# Designing a minibinder for an SRPBCC domain-containing protein

The target is an SRPBCC domain-containing protein from a Chloroflexota bacterium.

Target sequence: MTTRTDGTPIRHVVRVEAPIDIVRTYFTDPKRIVEWWPTRATVDLRVGGELKFEFDQPDGRTDSARGTFVELARDRIVLTWGFDRDAALPPGSSRVEITLEADGRATVVRLEHRGLPETHRRSHDDGWAYFLSRLTSVARSNA

Starting binder sequence: MLDEYLDASEFTPEEREAARRIYERFGPSGRKYLAKQRARGMSPREALLLYFYGVLFSGSLDDEDSEIVRRALRRAFARQ

In silico complex, binder last:
Amino acid sequence: MTTRTDGTPIRHVVRVEAPIDIVRTYFTDPKRIVEWWPTRATVDLRVGGELKFEFDQPDGRTDSARGTFVELARDRIVLTWGFDRDAALPPGSSRVEITLEADGRATVVRLEHRGLPETHRRSHDDGWAYFLSRLTSVARSNA
Amino acid sequence: MLDEYLDASEFTPEEREAARRIYERFGPSGRKYLAKQRARGMSPREALLLYFYGVLFSGSLDDEDSEIVRRALRRAFARQ
């Protein structure tokens, strides 16, 4: 049996200068999601609902990510994650867990990404660092 | 063309040179990509940073350019 790597999840923490209910919309509302993350987004916002994010790339390709919502609470969102046409990371094969914690007028966003194959860890770590930095900038500007 | 984007960004000389190499490598495809982000309402600075990320994510850069781009992205967002 080939064991999937049970390596340490990728973890990121950022502080967003906006209230928790505003920050939450950046994970649940397609119009807010596209301001920091994918080029295009569709979301069926319910437990078991599907999401589809498209990422246009400089070489003219579009990468399509798909997932389902596993948990939707005020302070915690869990979704599955994978890419179409990626045999090592197909839809449903990994899990993104987002926890929101109010800190005064700001929100601490904790993100864990579990189930990534080793070949995808560096690229996803770089991606989360970049996109979460965009989130902090965009959410502050819109607050 | 590229100068509009570079003038809107606070890149070091090393980072500007890397940006020129990348811009030349991706040619018309890269220019079309930048124009699309501008049409979406991104500032020239934001569009160039996303372009850098997309190229980094593609895995098409050598190690030296990858590290230059990674540092530029981290610095750009560390200040807000």
């Amino acid at each position: 049996m080939t064991t999937r790597t049970d390596g340490t999840p990728i973890r990121h923490v950022v502080r967003v200068e906006a209230p928790i209910d505003i920050v939450r919309t950046y994970f649940t509302d397609p119009k807010r999601i596209v301001e920091w993350w994918p080029t295009r987004a569709t979301v069926d916002l319910r437990v078991g609902g599907e999401l589809k994010f498209e990422f246009d790339q400089p070489d003219g390709r579009t990468d399509s990510a798909r997932g389902t919502f596993v948990e939707l609470a005020r302070d915690r969102i869990v979704l599955t994650w994978g890419f179409d046409r990626d045999a090592a990371l197909p839809p449903g094969s990994s899990r993104v867990e987002i926890t929101l914690e109010a800190d005064g007028r700001a929100t601490v966003v904790r993100l864990e990404h579990r189930g990534l194959p080793e070949t995808h860890r560096r690229s996803h770590d770089d991606g989360w660092a970049y996109f979460l930095s965009r989130l902090t900038s965009v959410a502050r500007s819109n607050a | 063309m590229l100068d509009e984007y570079l003038d809107a960004s606070e890149f070091t000389p090393e980072e500007r040179e890397a940006a020129r190499r990348i811009y030349e490598r991706f040619g018309p495809s890269g220019r079309k990509y930048l124009a699309k982000q501008r049409a979406r309402g991104m500032s020239p600075r934001e569009a160039l940073l996303l372009y850098f990320y997309g190229v980094l994510f593609s895995g098409s850069l050598d190690d030296e350019d990858s590290e230059i781009v990674r540092r530029a992205l981290r610095r750009a967002f560390a200040r807000q």

All structures and binding effects described here are computed predictions, not measurements.

## The target's P58 loop and T39 region

Q: In trial 1, is binding lost with S29T+Y33N in the binder?

A: Yes, predicted binding declines. S29, on the binder's third helix, hydrogen-bonds to the backbone of target P58, D59 and G60, whereas T29 only rests against D59. N33 makes backbone hydrogen bonds of its own, but covers less of target D56 to P58 than the tyrosine does. Either change could be responsible. The starting design remains the incumbent, the best so far.

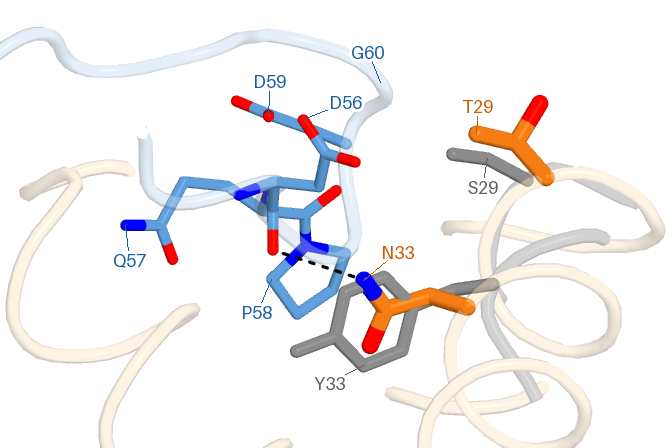
S29T+Y33N beside target D56 to G60, with old side chains in gray, new ones in orange and target residues in blue. In every panel, a dashed line is a polar contact in that particular model; a bond that most other predictions lack is treated as absent in the text.

Q: How does R40Y+E67Y, trial 2, change affinity for the target?

A: The prediction is that it lowers it. Binder R40 hydrogen-bonds to the backbone of target V34 and lies against T39, while binder E67 grazes target R122. Neither tyrosine keeps a lasting contact, suggesting that rings substitute poorly for these flexible, charged side chains.

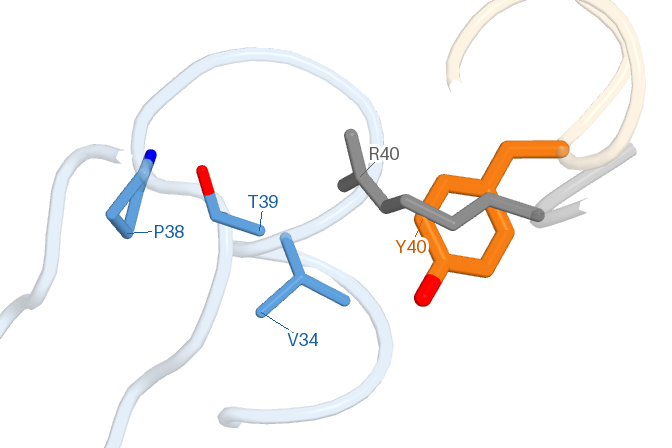
R40Y with target V34, P38 and T39.

## Around target Y130, R134 and P58

Q: Is M42G, trial 3, deleterious to binding?

A: Yes, it is predicted to be deleterious. M42 sits in a binder loop and only brushes target R134. Glycine gives up that contact and may also loosen the loop. The incumbent stands.

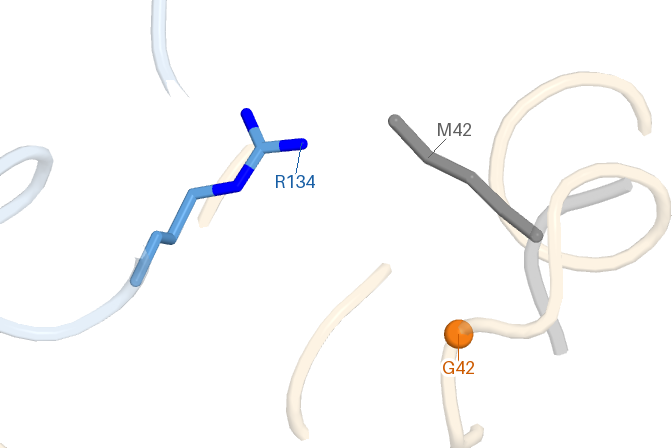
M42G with target R134.

Q: Is the L50F+R74P variant of trial 4 a stronger or weaker binder than the incumbent?

A: Much weaker, by prediction. On the binder's fourth helix, F50 touches target Y130 and R134, but the backbone hydrogen bond from position 50 to Y130 disappears. Position 74 has no persistent target contact before or after. It lies within the fifth helix, however, where proline could disrupt the fold.

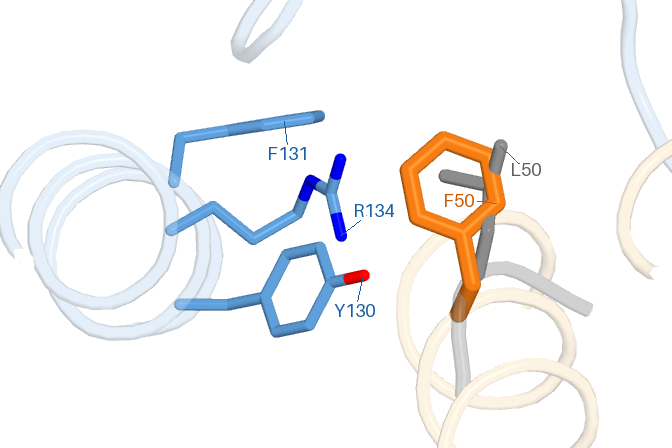
L50F with target Y130, F131 and R134.

Q: In trial 5, is binding lost with M42Y+L50A?

A: No, predicted binding improves, and both replacements enter the incumbent. Y42 lies against target R134, which methionine hardly reached, and binder E46 gains a salt bridge to the same arginine. A50 has little contact with target Y130. An aromatic ring suits arginine's flat charged group, and the better hold there may outweigh what leucine offered, though neither replacement is tested alone.

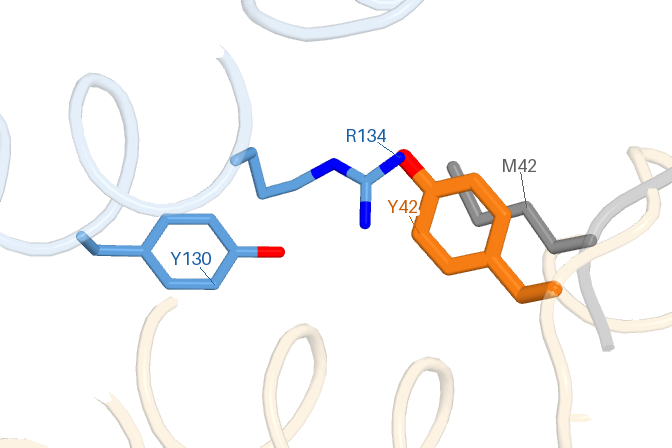
M42Y with target Y130 and R134.

Q: How does Y51F, trial 6, change affinity for the target?

A: It is predicted to raise it, so F51 is carried forward. Either ring, projecting from the binder's fourth helix, sits against target P58. The hydroxyl may be unhelpful beside a nonpolar proline, but the contacts do not explain the gain: the only change is a lost backbone hydrogen bond between binder G30 and P58.

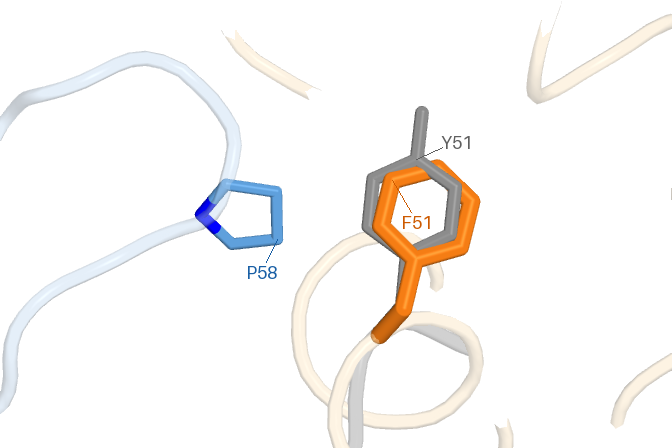
Y51F with target P58.

Q: Is E46M, trial 7, deleterious to binding?

A: Yes, the modelled effect is deleterious. Methionine still touches target R134 but cannot form glutamate's salt bridge. Binder R40 also comes close to that like-charged arginine, and binder R74 and Q80 lose polar contacts farther away. This single replacement argues for a negative charge at position 46.

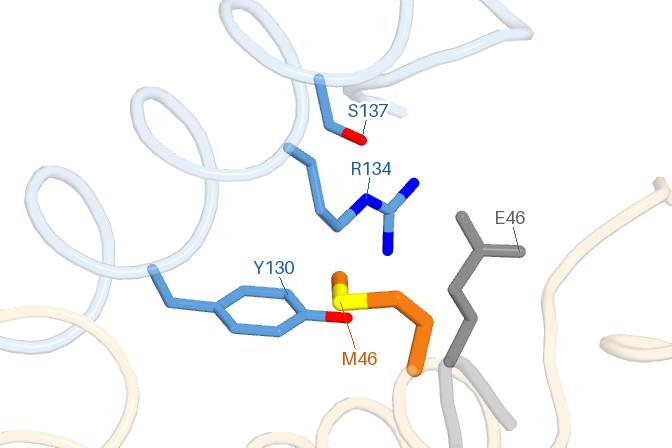
E46M with target Y130, R134 and S137.

Q: Is the R40Y+F77N variant of trial 8 stronger or weaker than the incumbent?

A: It is predicted to bind far more weakly. F77, on the binder's fifth helix, covers target A129, Y130 and S133, while the small, polar asparagine reaches only A129. Y40 again forfeits the hydrogen bond to target V34. The drop is larger than in trial 2, which hints at a role for F77, though the backgrounds differ.

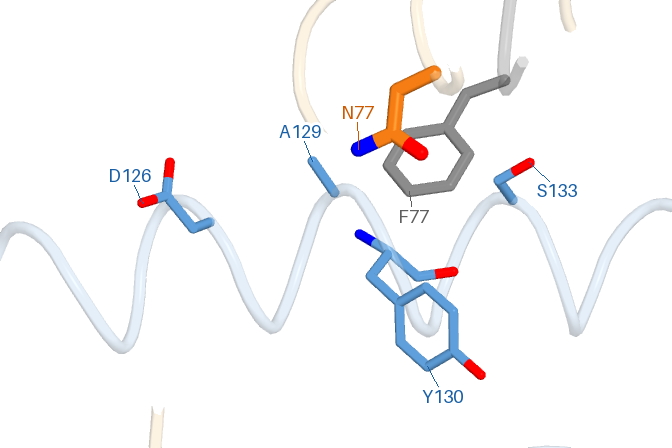
F77N with target D126, A129, Y130 and S133.

## The target's long helix and the neighbouring loop

Q: In trial 9, is binding lost with L56D+Q80M?

A: Yes, predicted binding falls steeply. Binder L56 rests against target D126. An aspartate there gains a salt bridge to target R122 but brings negative charge next to D126, and binder R70 loses its own bridge to D126. At the binder's C-terminus, methionine cannot make glutamine's hydrogen bonds to target S133 and T136. The new ion pair apparently fails to cover these costs.

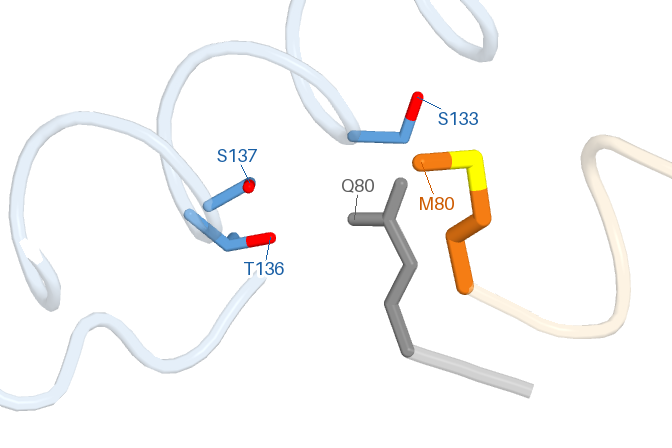
Q80M with target S133, T136 and S137.

Q: How does Y42W+V55W, trial 10, change affinity for the target?

A: It lowers predicted affinity sharply. W42 touches target Y130 and R134 but lacks the hydrogen bond that Y42 makes to R134 in the incumbent. On the binder's fourth helix, W55 makes less contact with target P58 than valine does, despite its size. Either tryptophan may be too bulky for its site.

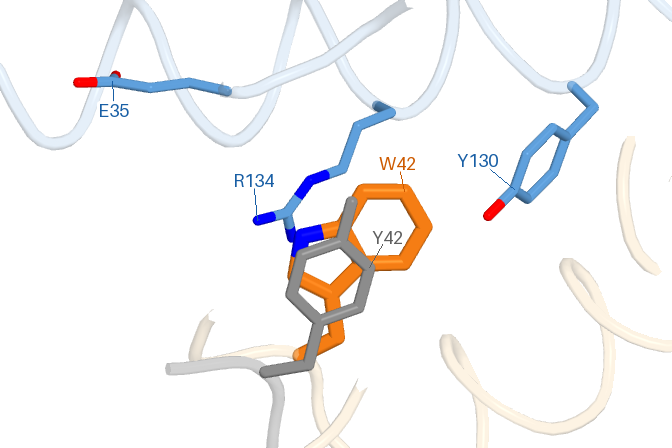
Y42W with target E35, Y130 and R134.

Q: Is V55A+F57S, trial 11, deleterious to binding?

A: No; it is predicted to be advantageous, and both replacements join the incumbent. A55 only skims target P58. Binder S57 gives up phenylalanine's contact with target S123 and lightly touches target Q57. Meanwhile, binder G30 regains its backbone hydrogen bond to P58. Smaller side chains may let the binder settle better against the loop, but the credit cannot be divided between them.

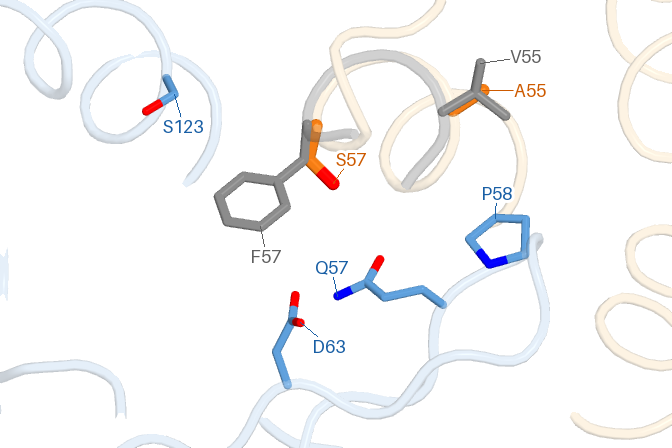
V55A+F57S with target Q57, P58, D63 and S123.

Q: Is the F26Q+S29R variant of trial 12 stronger or weaker than the incumbent?

A: Weaker, according to the prediction. F26, on the binder's second helix, spans target P58 and D59, whereas glutamine keeps only P58. R29 touches D59, as serine does, without forming a salt bridge, and the G30 backbone bond is lost. The loop may fit best against a ring at 26 and a compact residue at 29.

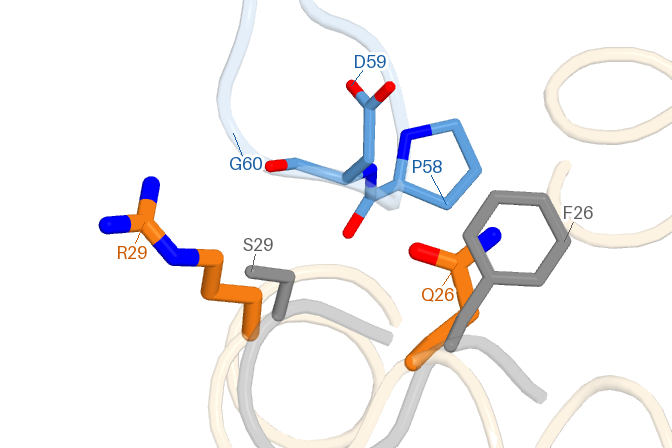
F26Q+S29R with target P58, D59 and G60.

## Target R122, D126 and Y130

Q: In trial 13, is binding lost with L56M+R70N?

A: Yes, predicted binding declines greatly. R70, on the binder's fifth helix, forms a salt bridge to target D126 and lies against target R122. Asparagine relieves the like-charge encounter with R122 but offers D126 only a hydrogen bond, and binder M56 scarcely reaches D126. The weakened hold on that aspartate is a likely cause.

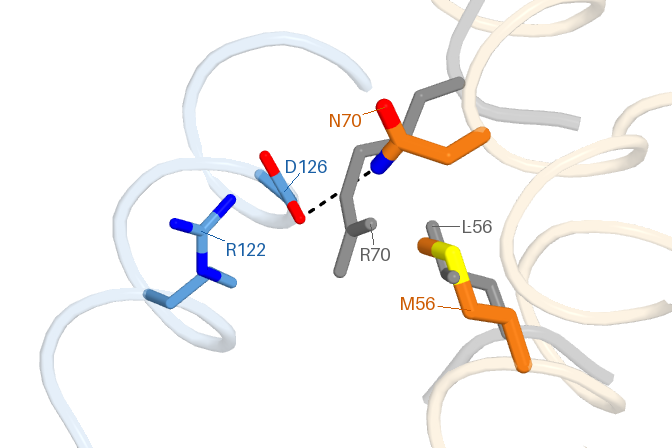
L56M+R70N with target R122 and D126.

Q: How does R70L+F77L, trial 14, change affinity for the target?

A: It is expected to lower it substantially. L70 cannot pair with the charge of target D126, and binder L56 loses contact there too. L77 touches target A129 and Y130 but no longer S133. With trials 8 and 13, this suggests that neither polar nor aliphatic substitutes serve well at 70 or 77, although all come paired with another replacement.

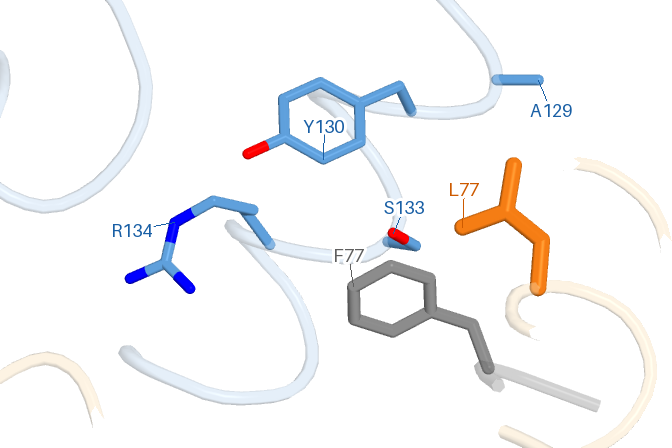
F77L with target A129, Y130, S133 and R134.

Q: Is L56Q+E67F, trial 15, deleterious to binding?

A: Yes, severely so in the prediction. Binder Q56 loses touch with target D126. Binder E67 forms a salt bridge to target R122 in the incumbent, and phenylalanine makes no stable contact in its place. A new bridge from binder R74 to D126 does not appear to compensate.

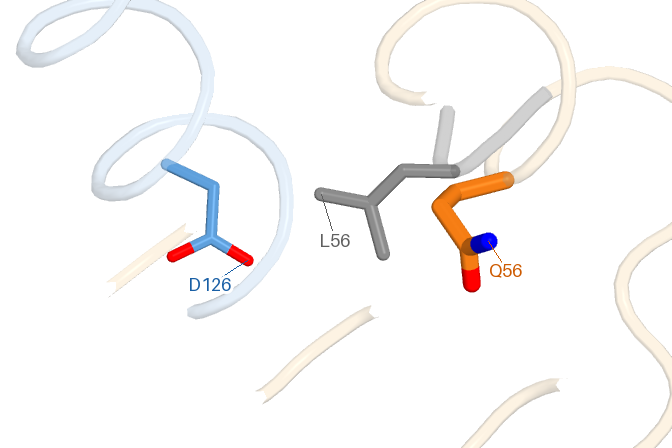
L56Q with target D126.

Q: Is the Y53V+Q80K variant of trial 16 stronger or weaker than the incumbent?

A: Its computed binding is far weaker. Y53, on the binder's fourth helix, lies across target G127, Y130 and F131, where glycine's lack of a side chain leaves room for a ring. Valine reaches only Y130. K80 drops glutamine's faint contacts with target T136 and S137. Since those are marginal, the missing ring is the more plausible cause.

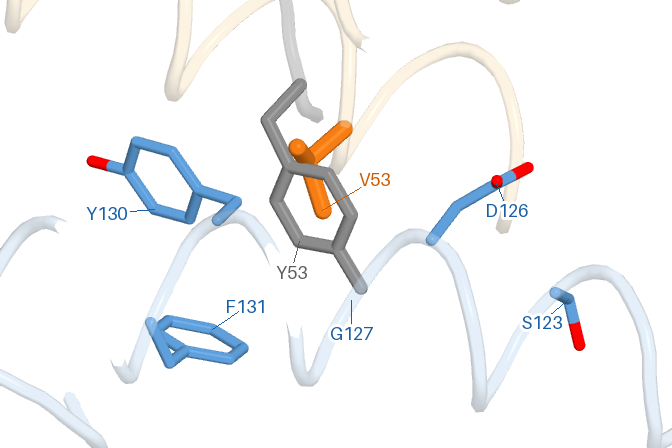
Y53V with target S123, D126, G127, Y130 and F131.

## Target R134 and the P58 loop

Q: In trial 17, is binding lost with E46F+A55G?

A: Yes, predicted binding declines. F46 lies against target R134 and S137 but, like methionine in trial 7, sacrifices the salt bridge. G55 keeps alanine's faint contact with target P58, though glycine may destabilize the binder's helix.

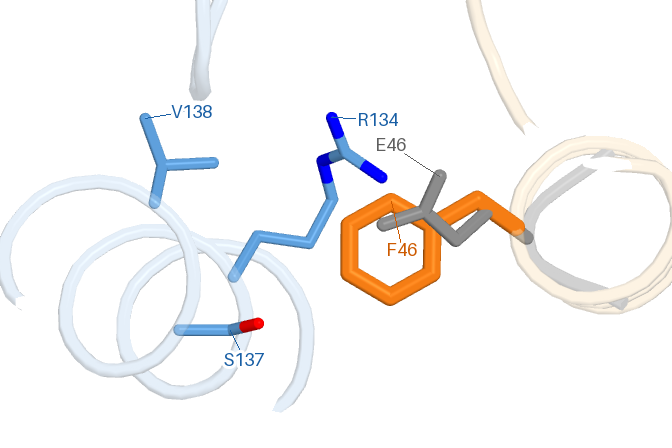
E46F with target R134, S137 and V138.

Q: How does F26M+K36M, trial 18, change affinity for the target?

A: It lowers predicted affinity. M26 retains contact with target P58 and D59. On the binder's third helix, M36 trades lysine's slight contact with target D56 for one with T39, while binder R40 loses its contact with T39. These modest shifts do not clearly explain the result.

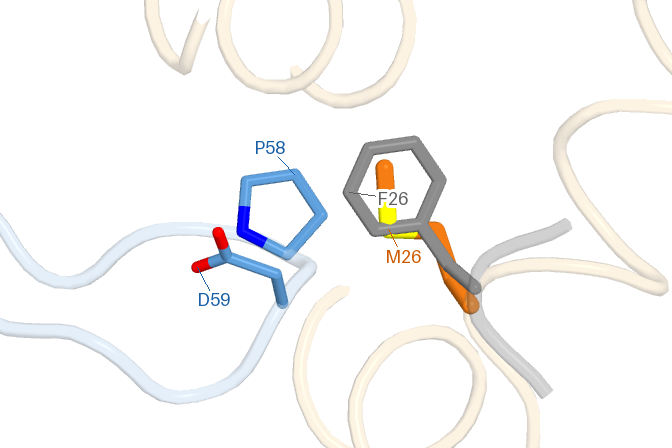
F26M with target P58 and D59.

## What this target wants from a binder

The best design is the incumbent from trial 11, carrying M42Y+L50A+Y51F+V55A+F57S. Its modelled interface is confident, and it is predicted to bind far better than the start.

Final binder sequence: MLDEYLDASEFTPEEREAARRIYERFGPSGRKYLAKQRARGYSPREALLAFFYGALSSGSLDDEDSEIVRRALRRAFARQ

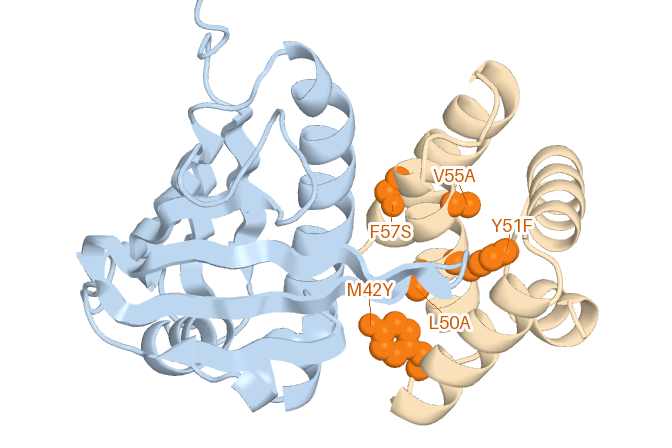
The whole final complex, with the target in pale blue, the binder in pale orange and side chains that differ from the start as orange spheres.

Along the target's long helix, the predictions favor nonpolar cover flanked by matched charges. Binder Y53, L73 and F77 gather around target Y130, with rings preferred at 53 and 77. Target R134 takes binder Y42 and an acidic residue at 46. Target D126 takes binder L56 and the positive charge of R70, while target R122 pairs with binder E67.

At the target's P58 loop, they favor aromatic binder residues at 26, 33 and 51, with phenylalanine over tyrosine at 51, alongside a compact S29 and the backbone hydrogen bond from G30. Binder R40 adds a hydrogen bond to the backbone of target V34. The favored combinations have small residues at binder positions 50, 55 and 57.

The predictions weigh against removing the salt bridges, shrinking the rings near target Y130, placing an acid beside target D126, crowding binder positions 42 and 55 with tryptophan, and putting proline or glycine into the binder's helices. Only M42G, E46M and Y51F are tested alone, so the other preferences are inferences from paired replacements and modelled contacts.